# Side-chain swaps in a minibinder against a Kitasatospora protein

The target is a secreted protein/lipoprotein from Kitasatospora, or possibly one domain of it.

Target sequence: MTAYQAWWDVQVDVLGRSDSDGTPLRQYATGSAFTETVISLTQLHDNKLVMIGRPRTSPILKSLDLQANPPTATVEDCLDVTGWHQADASTKEIRDPQPRLSRYPATVVMKKYGNRWLVAEFTREEGKSC

Starting binder sequence: SFDDLSDEELERLIRKLYKMLVKLYQKNKDNPDEMIKEVFNIAGVDDEEDKEYFRRELLKQIEILRRRDQ

Here is the predicted structure of the unmutated complex.
């Protein structure tokens, strides 16, 4: 799942700057995953916030359908966000909304376009822990 | 159609749609469908497939805004 991890490296970078300048988001994401990243960047930027730190991923490949068009994979991830915080862009003071789950299950849909696997959907399951 | 836009143009369009939605929501919280139609009208989004794609995401954002008001 190298492509999924590369997508997270990009997420951490752009959300840490609240800005996508110089970052080719469409090389890592498509569909709603791309759209929601852009919206998240806009929300952070307009509120003078950034993300600091990084999450820990625990991805499990749940399905791989190479006969689909485009080829499709489903990944489940118990995402640990203990060390990934919303913070003031200037002071870096932590501004996490409370209450906060430190771990949550996510379902990820990946699709292959040409030679690249992209994250097409990322869905966190609200109200659950893992 | 989104096929005709560069990556930067698409990002700018998404930001524009979201910012317009937030402004309309602050003025009139009562009708999500009308807010979304007005956002598309102002932004010049005419393609029905494009509208349907963004409609789902814009509805999610309205729900997020409503939860913050509570």

Every structure here is a model, and every effect on binding comes from a computed interface score rather than an experiment.

## Step 1: E52K

Binder E52, in helix 3, has no steady contact with the target. Reversing its charge is predicted to be neutral, so the starting design remains the current lead. K52 makes no lasting contact either, which probably explains the indifference.

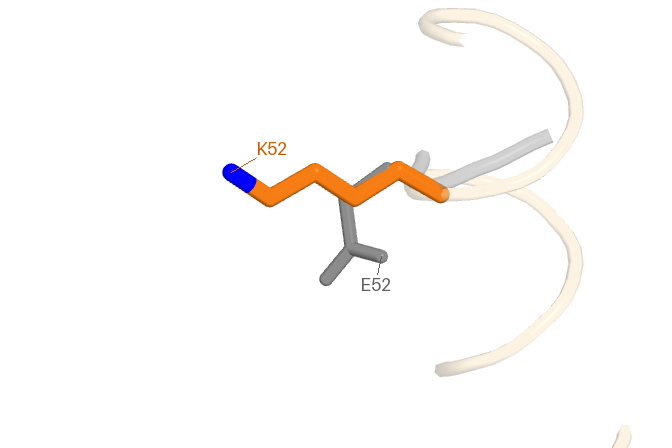
E52K, with no target residue near enough to draw; close-ups show old side chains in gray, new ones in orange and target residues in blue. The close-ups each come from a single predicted structure, whose polar contacts are dashed; some don't hold up in repeat predictions, and the text doesn't count them.

## Step 2: R15K

Binder R15, in helix 1, rests against target T42. With lysine, predicted affinity is about the same, and the swap is dropped. K15 leans on target V38 instead, apparently an even trade between long, positive side chains.

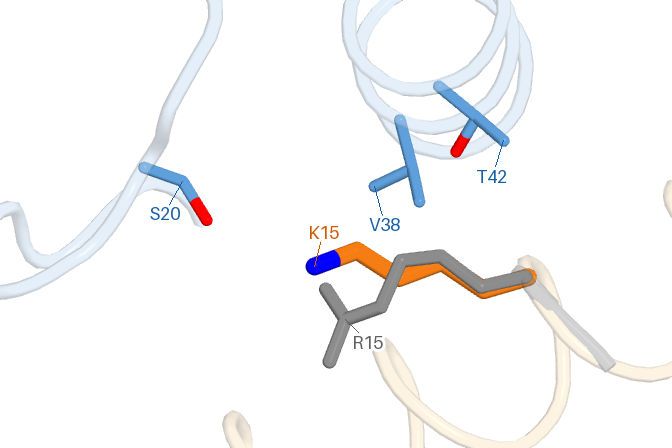
R15K with target S20, V38 and T42.

## Step 3: E11R and Q61H

In helix 1, binder E11 hydrogen-bonds to target S20 and contacts F34 and V38. In helix 3, binder Q61 contacts target I39 and hydrogen-bonds to Q43. The pair of swaps is predicted to be strongly deleterious and is discarded. The binder can no longer be placed reliably, and either swap could be responsible.

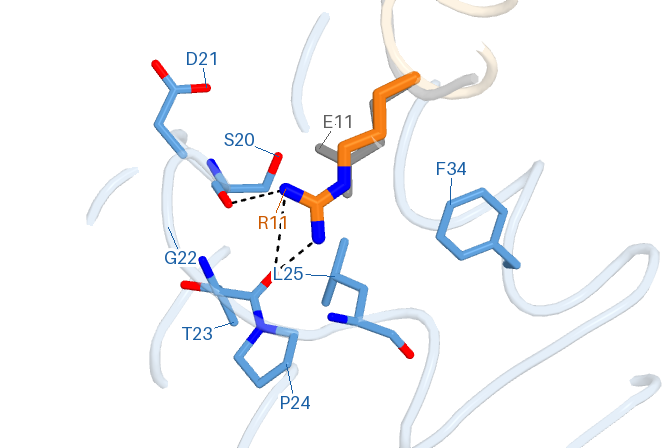
E11R with target S20, D21, T23, L25 and F34.

## Step 4: Y53F

Binder Y53, in helix 3, lies against target G31 and hydrogen-bonds to T35 and the backbone of G31 and S32. Removing its hydroxyl leaves the score essentially unchanged, and tyrosine stays. F53 keeps only the G31 contact, suggesting that those hydrogen bonds add little net benefit in this design.

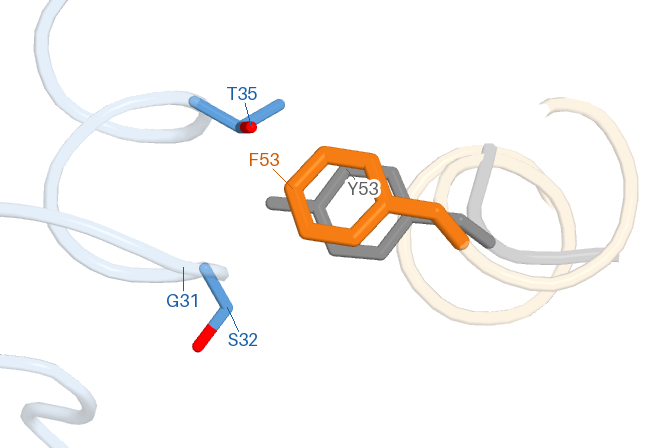
Y53F with target G31, S32 and T35.

## Step 5: E57K and Q61S

Binder E57, in helix 3, touches target T35, I39 and the like-charged E36, while binder Q61 meets target I39 and Q43. This variant is a far poorer predicted binder and is set aside. Although lysine might be expected to suit E36, no trustworthy binding geometry emerges. Steps 3 and 5 both replace Q61, which hints at its importance without isolating it.

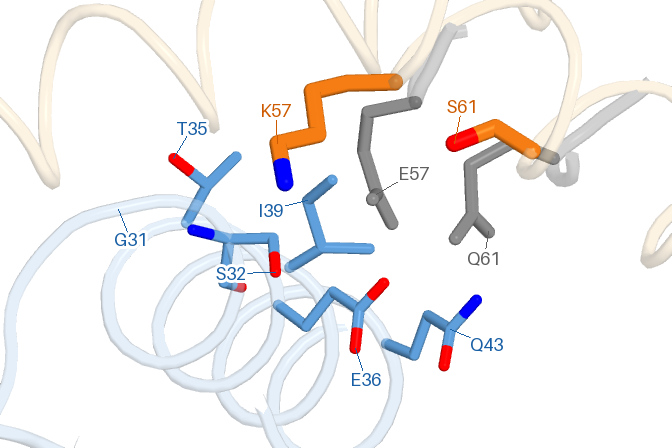
E57K and Q61S, laid onto the earlier design's pose, with target G31, S32, T35, E36, I39 and Q43.

## Step 6: F54W

Binder F54, in helix 3, sits against target T35. Tryptophan is predicted to be neutral and is not adopted. W54 still meets T35, but binder Y18 loses its hydrogen bond to target Q43, and binder E57 loses touch with target I39. The larger ring seems tolerated after small adjustments.

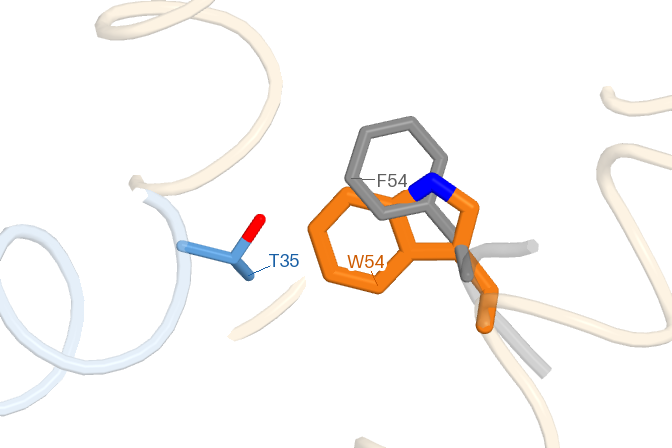
F54W with target T35.

## Step 7: Y53H and E57I

Binder Y53 engages target G31, S32 and T35, and binder E57 lies along target T35, E36 and I39. Together, the swaps are predicted to stabilize the complex, and the variant becomes the current lead.

H53 contacts target G31 and S32 and hydrogen-bonds to T35, while I57 covers S32, T35 and E36. Binder Y18 loses its hydrogen bond to target Q43. Relieving repulsion with E36 is a plausible cause of the gain, but neither swap can be credited alone.

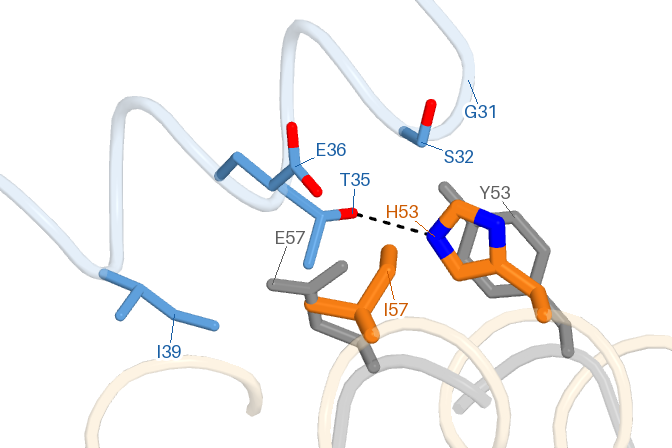
Y53H and E57I with target G31, S32, T35, E36 and I39.

## Step 8: F2K

Binder F2, in a loop at the N terminus, only grazes target R26. The lysine variant is superior by the score and takes over as the current lead. K2 has no persistent target contact, and binder I57 loses touch with target E36. These contacts do not explain the gain.

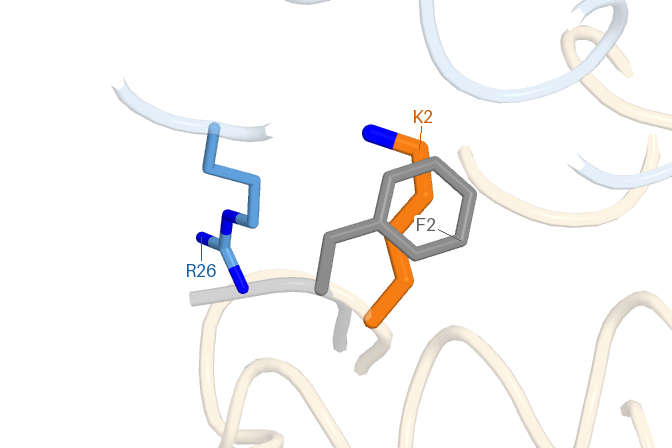
F2K with target R26.

## Step 9: F54L

Binder F54 presses its ring against target T35. Predicted affinity is much lower with leucine, so phenylalanine stays. L54 hardly reaches T35, and binder H53 loses its hydrogen bond to that residue, although binder E11 regains contact with target F34. Since tryptophan is tolerated, this position probably needs a large aromatic side chain.

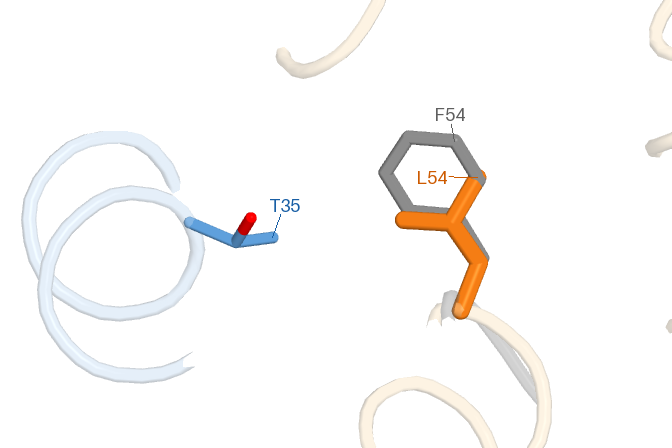
F54L with target T35.

## Step 10: E11Q

In the current lead, binder E11 hydrogen-bonds to target S20 and touches V38. Glutamine is predicted to be neutral and is not kept. Q11 preserves both interactions and adds contact with target F34, so the negative charge appears dispensable.

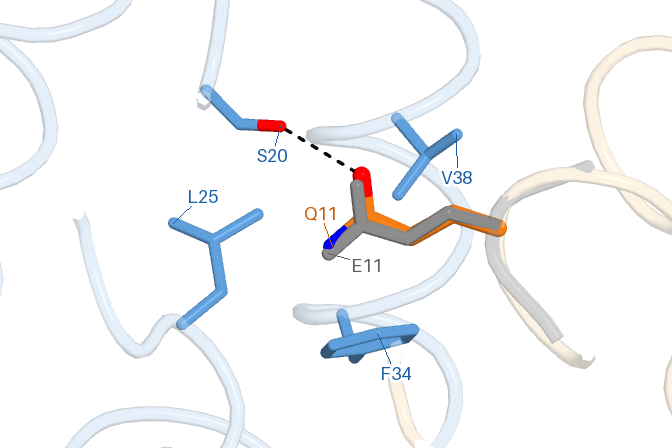
E11Q with target S20, L25, F34 and V38.

## Step 11: I14N and R15N

In helix 1, binder I14 nestles among target F34, T35, V38 and I39, and binder R15 touches target T42. The double swap is predicted to destabilize the complex severely and is rejected. The model finds no dependable placement for the binder. A polar amide should suit the largely nonpolar patch around I14 poorly, but R15N may also contribute.

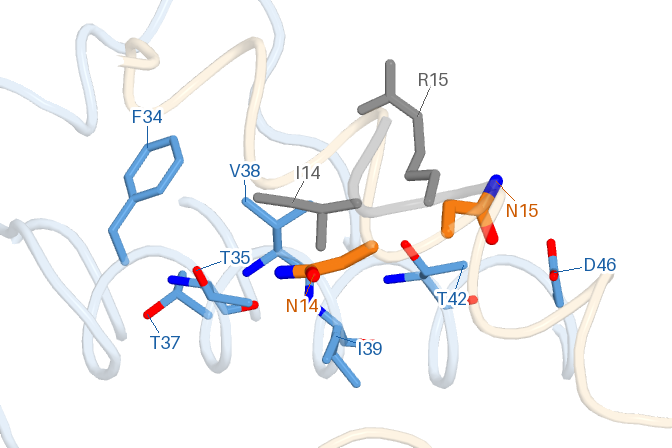
I14N and R15N, laid onto the earlier design's pose, with target F34, T35, T37, V38, I39, T42 and D46.

## Step 12: Y18A

Binder Y18, in helix 1, spans target I39, T42 and Q43. The alanine variant is far inferior by the score, and tyrosine is retained. With this single swap the binding mode becomes uncertain, probably because a methyl group cannot cover the surface that the ring buries.

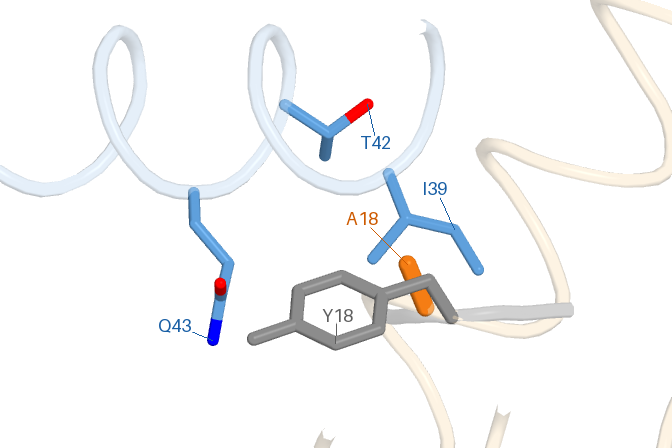
Y18A with target I39, T42 and Q43.

## Step 13: K19R

Binder K19, in helix 1, lies against target T42 and forms a salt bridge with D46. Arginine is predicted to be beneficial and joins the current lead. R19 has the same partners, so the contacts alone do not account for the gain. Its guanidinium group may pair more favorably with the D46 carboxylate.

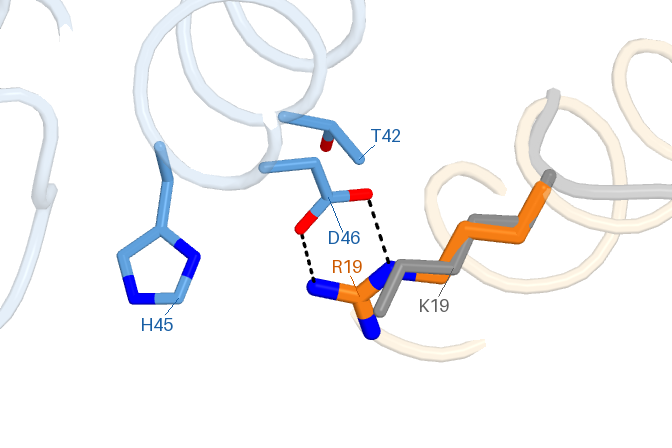
K19R with target T42, H45 and D46.

## Step 14: N31D

Binder N31 sits in a loop, with no regular target contact. Aspartate makes no appreciable difference to predicted affinity, and the current lead stands. D31 also stays clear of the target, so its charge presumably has little to act on.

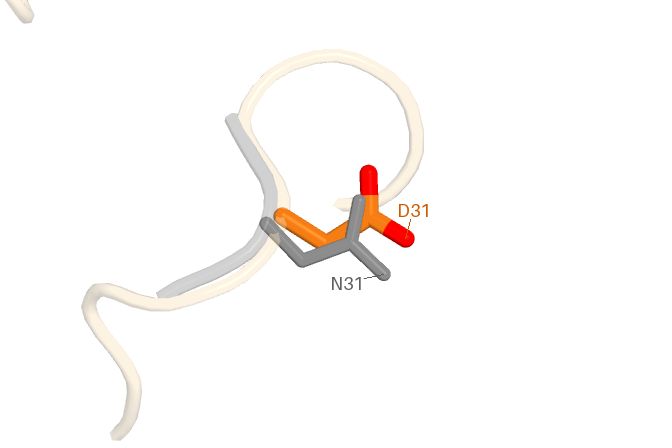
N31D, with no target residue near enough to draw.

## Step 15: R19V

Binder R19 contacts target T42 and pairs with D46. Valine gives a poorer predicted binder and is not carried forward. Short and uncharged, V19 only brushes those residues, and the lost salt bridge and packing likely explain the decline.

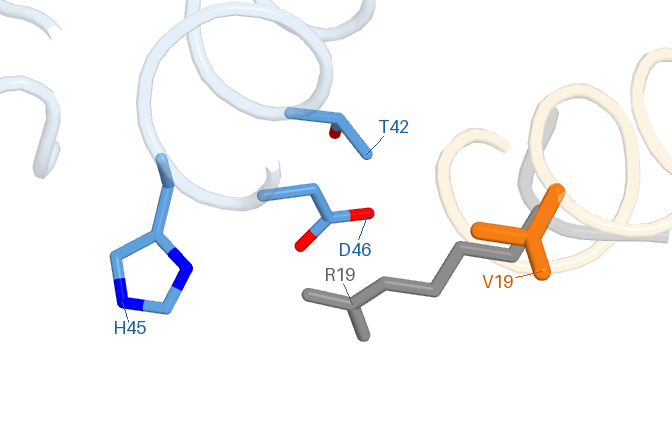
R19V with target T42, H45 and D46.

## Step 16: D7E and I57H

Binder D7, in helix 1, contacts target R26 and forms a salt bridge with it, while binder I57 touches target S32 and T35. The combination is predicted to be neutral, and neither swap is kept.

E7 gives up the salt bridge but contacts target P24, L25, R26 and F34, hydrogen-bonding to the backbone of L25 and R26. H57 meets target S32, T35, E36 and I39. Broader contact need not improve a prediction, though opposing effects could be cancelling here.

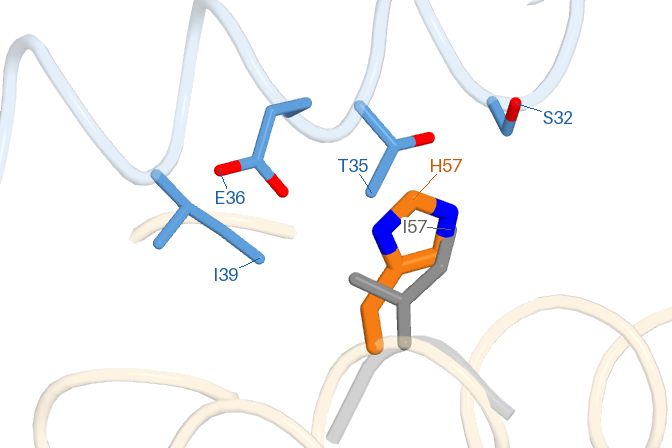
I57H with target S32, T35, E36 and I39.

## Step 17: R15P

Binder R15 lies within helix 1, against target T42. Proline is predicted to be highly deleterious and is discarded. P15 touches target V38 and T42, but binder E11 loses its hold on target S20 and V38. Proline lacks the backbone NH that would bond to E11 one turn earlier, so it probably distorts the helix.

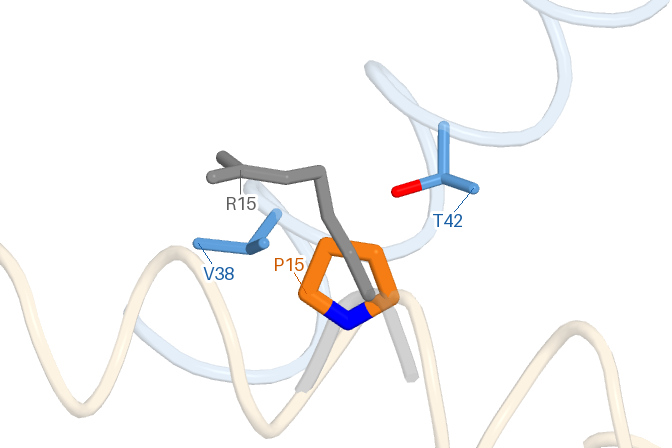
R15P with target V38 and T42.

## Step 18: E11A

Binder E11 hydrogen-bonds to target S20 and rests on V38. By the score, alanine is about level with the current lead, which stays. A11 only skims target D21, T23 and V38, while binder D7 and E8 gain contact with target T23, and binder H53 with target S32. The S20 hydrogen bond seems expendable, perhaps because these contacts compensate.

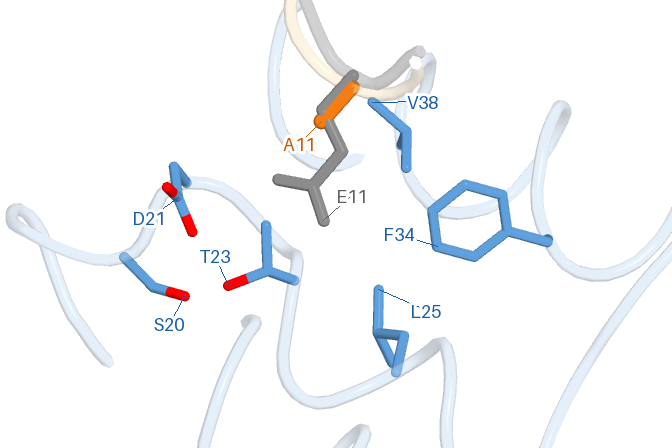
E11A with target S20, D21, T23, L25, F34 and V38.

## Step 19: R19V and R68K

Binder R19 engages target T42 and D46, and binder R68, in helix 3, lightly touches target Q43. Predicted affinity is lower, and both swaps are dropped. V19 scarcely reaches T42 or D46, and K68 has no stable target contact. R19V is deleterious by the score on its own, so it is probably enough to explain this result.

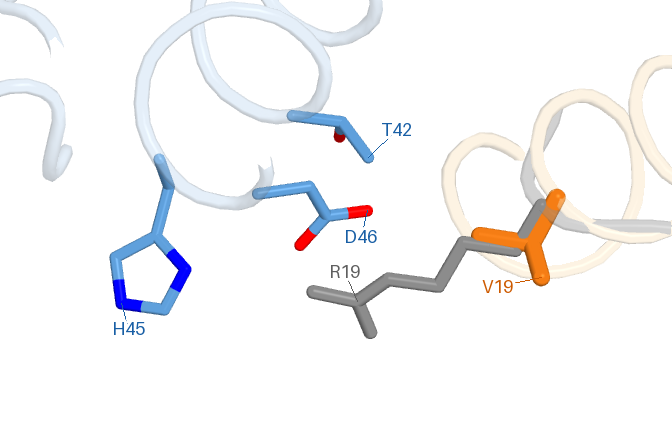
R19V with target T42, H45 and D46.

## What this target wants from a binder

The best design is the lead from step 13, carrying F2K, K19R, Y53H and E57I. It is a far better predicted binder than the starting design, and its interface is modelled with confidence.

Final binder sequence: SKDDLSDEELERLIRKLYRMLVKLYQKNKDNPDEMIKEVFNIAGVDDEEDKEHFRRILLKQIEILRRRDQ

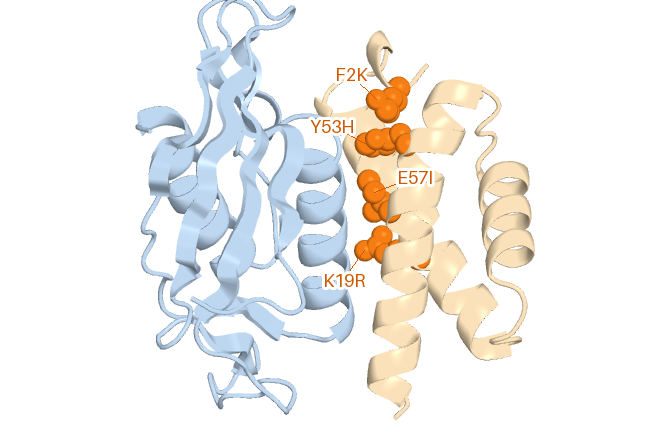
The final complex, with the target in pale blue, the binder in pale orange and side chains that differ from the start as orange spheres.

The predictions favor two binder helices covering the target's helical surface from S32 to D46. On binder helix 1, they favor nonpolar L10 and I14 against the target patch around F34, and a large side chain, Y18, across target I39, T42 and Q43. Of these, only Y18 is tested alone. Binder position 19 does best with a long, positive side chain facing target D46, arginine ahead of lysine. At the other end, binder D7 pairs with target R26.

On binder helix 3, the predictions favor an aromatic residue at 54 against target T35, with H53 and uncharged I57 as a pair near target G31, S32 and T35. Binder K60 forms a salt bridge with target E36, though it is never varied, and binder Q61 against target I39 seems prudent to keep. Away from the main interface, lysine is favored over phenylalanine at binder position 2 for unclear reasons.

Binder position 11 tolerates glutamine or alanine, and 15 tolerates lysine. The predictions argue against alanine at 18, valine at 19, leucine at 54 and proline at 15. They also disfavor the pairs I14N with R15N, E11R with Q61H, and E57K with Q61S.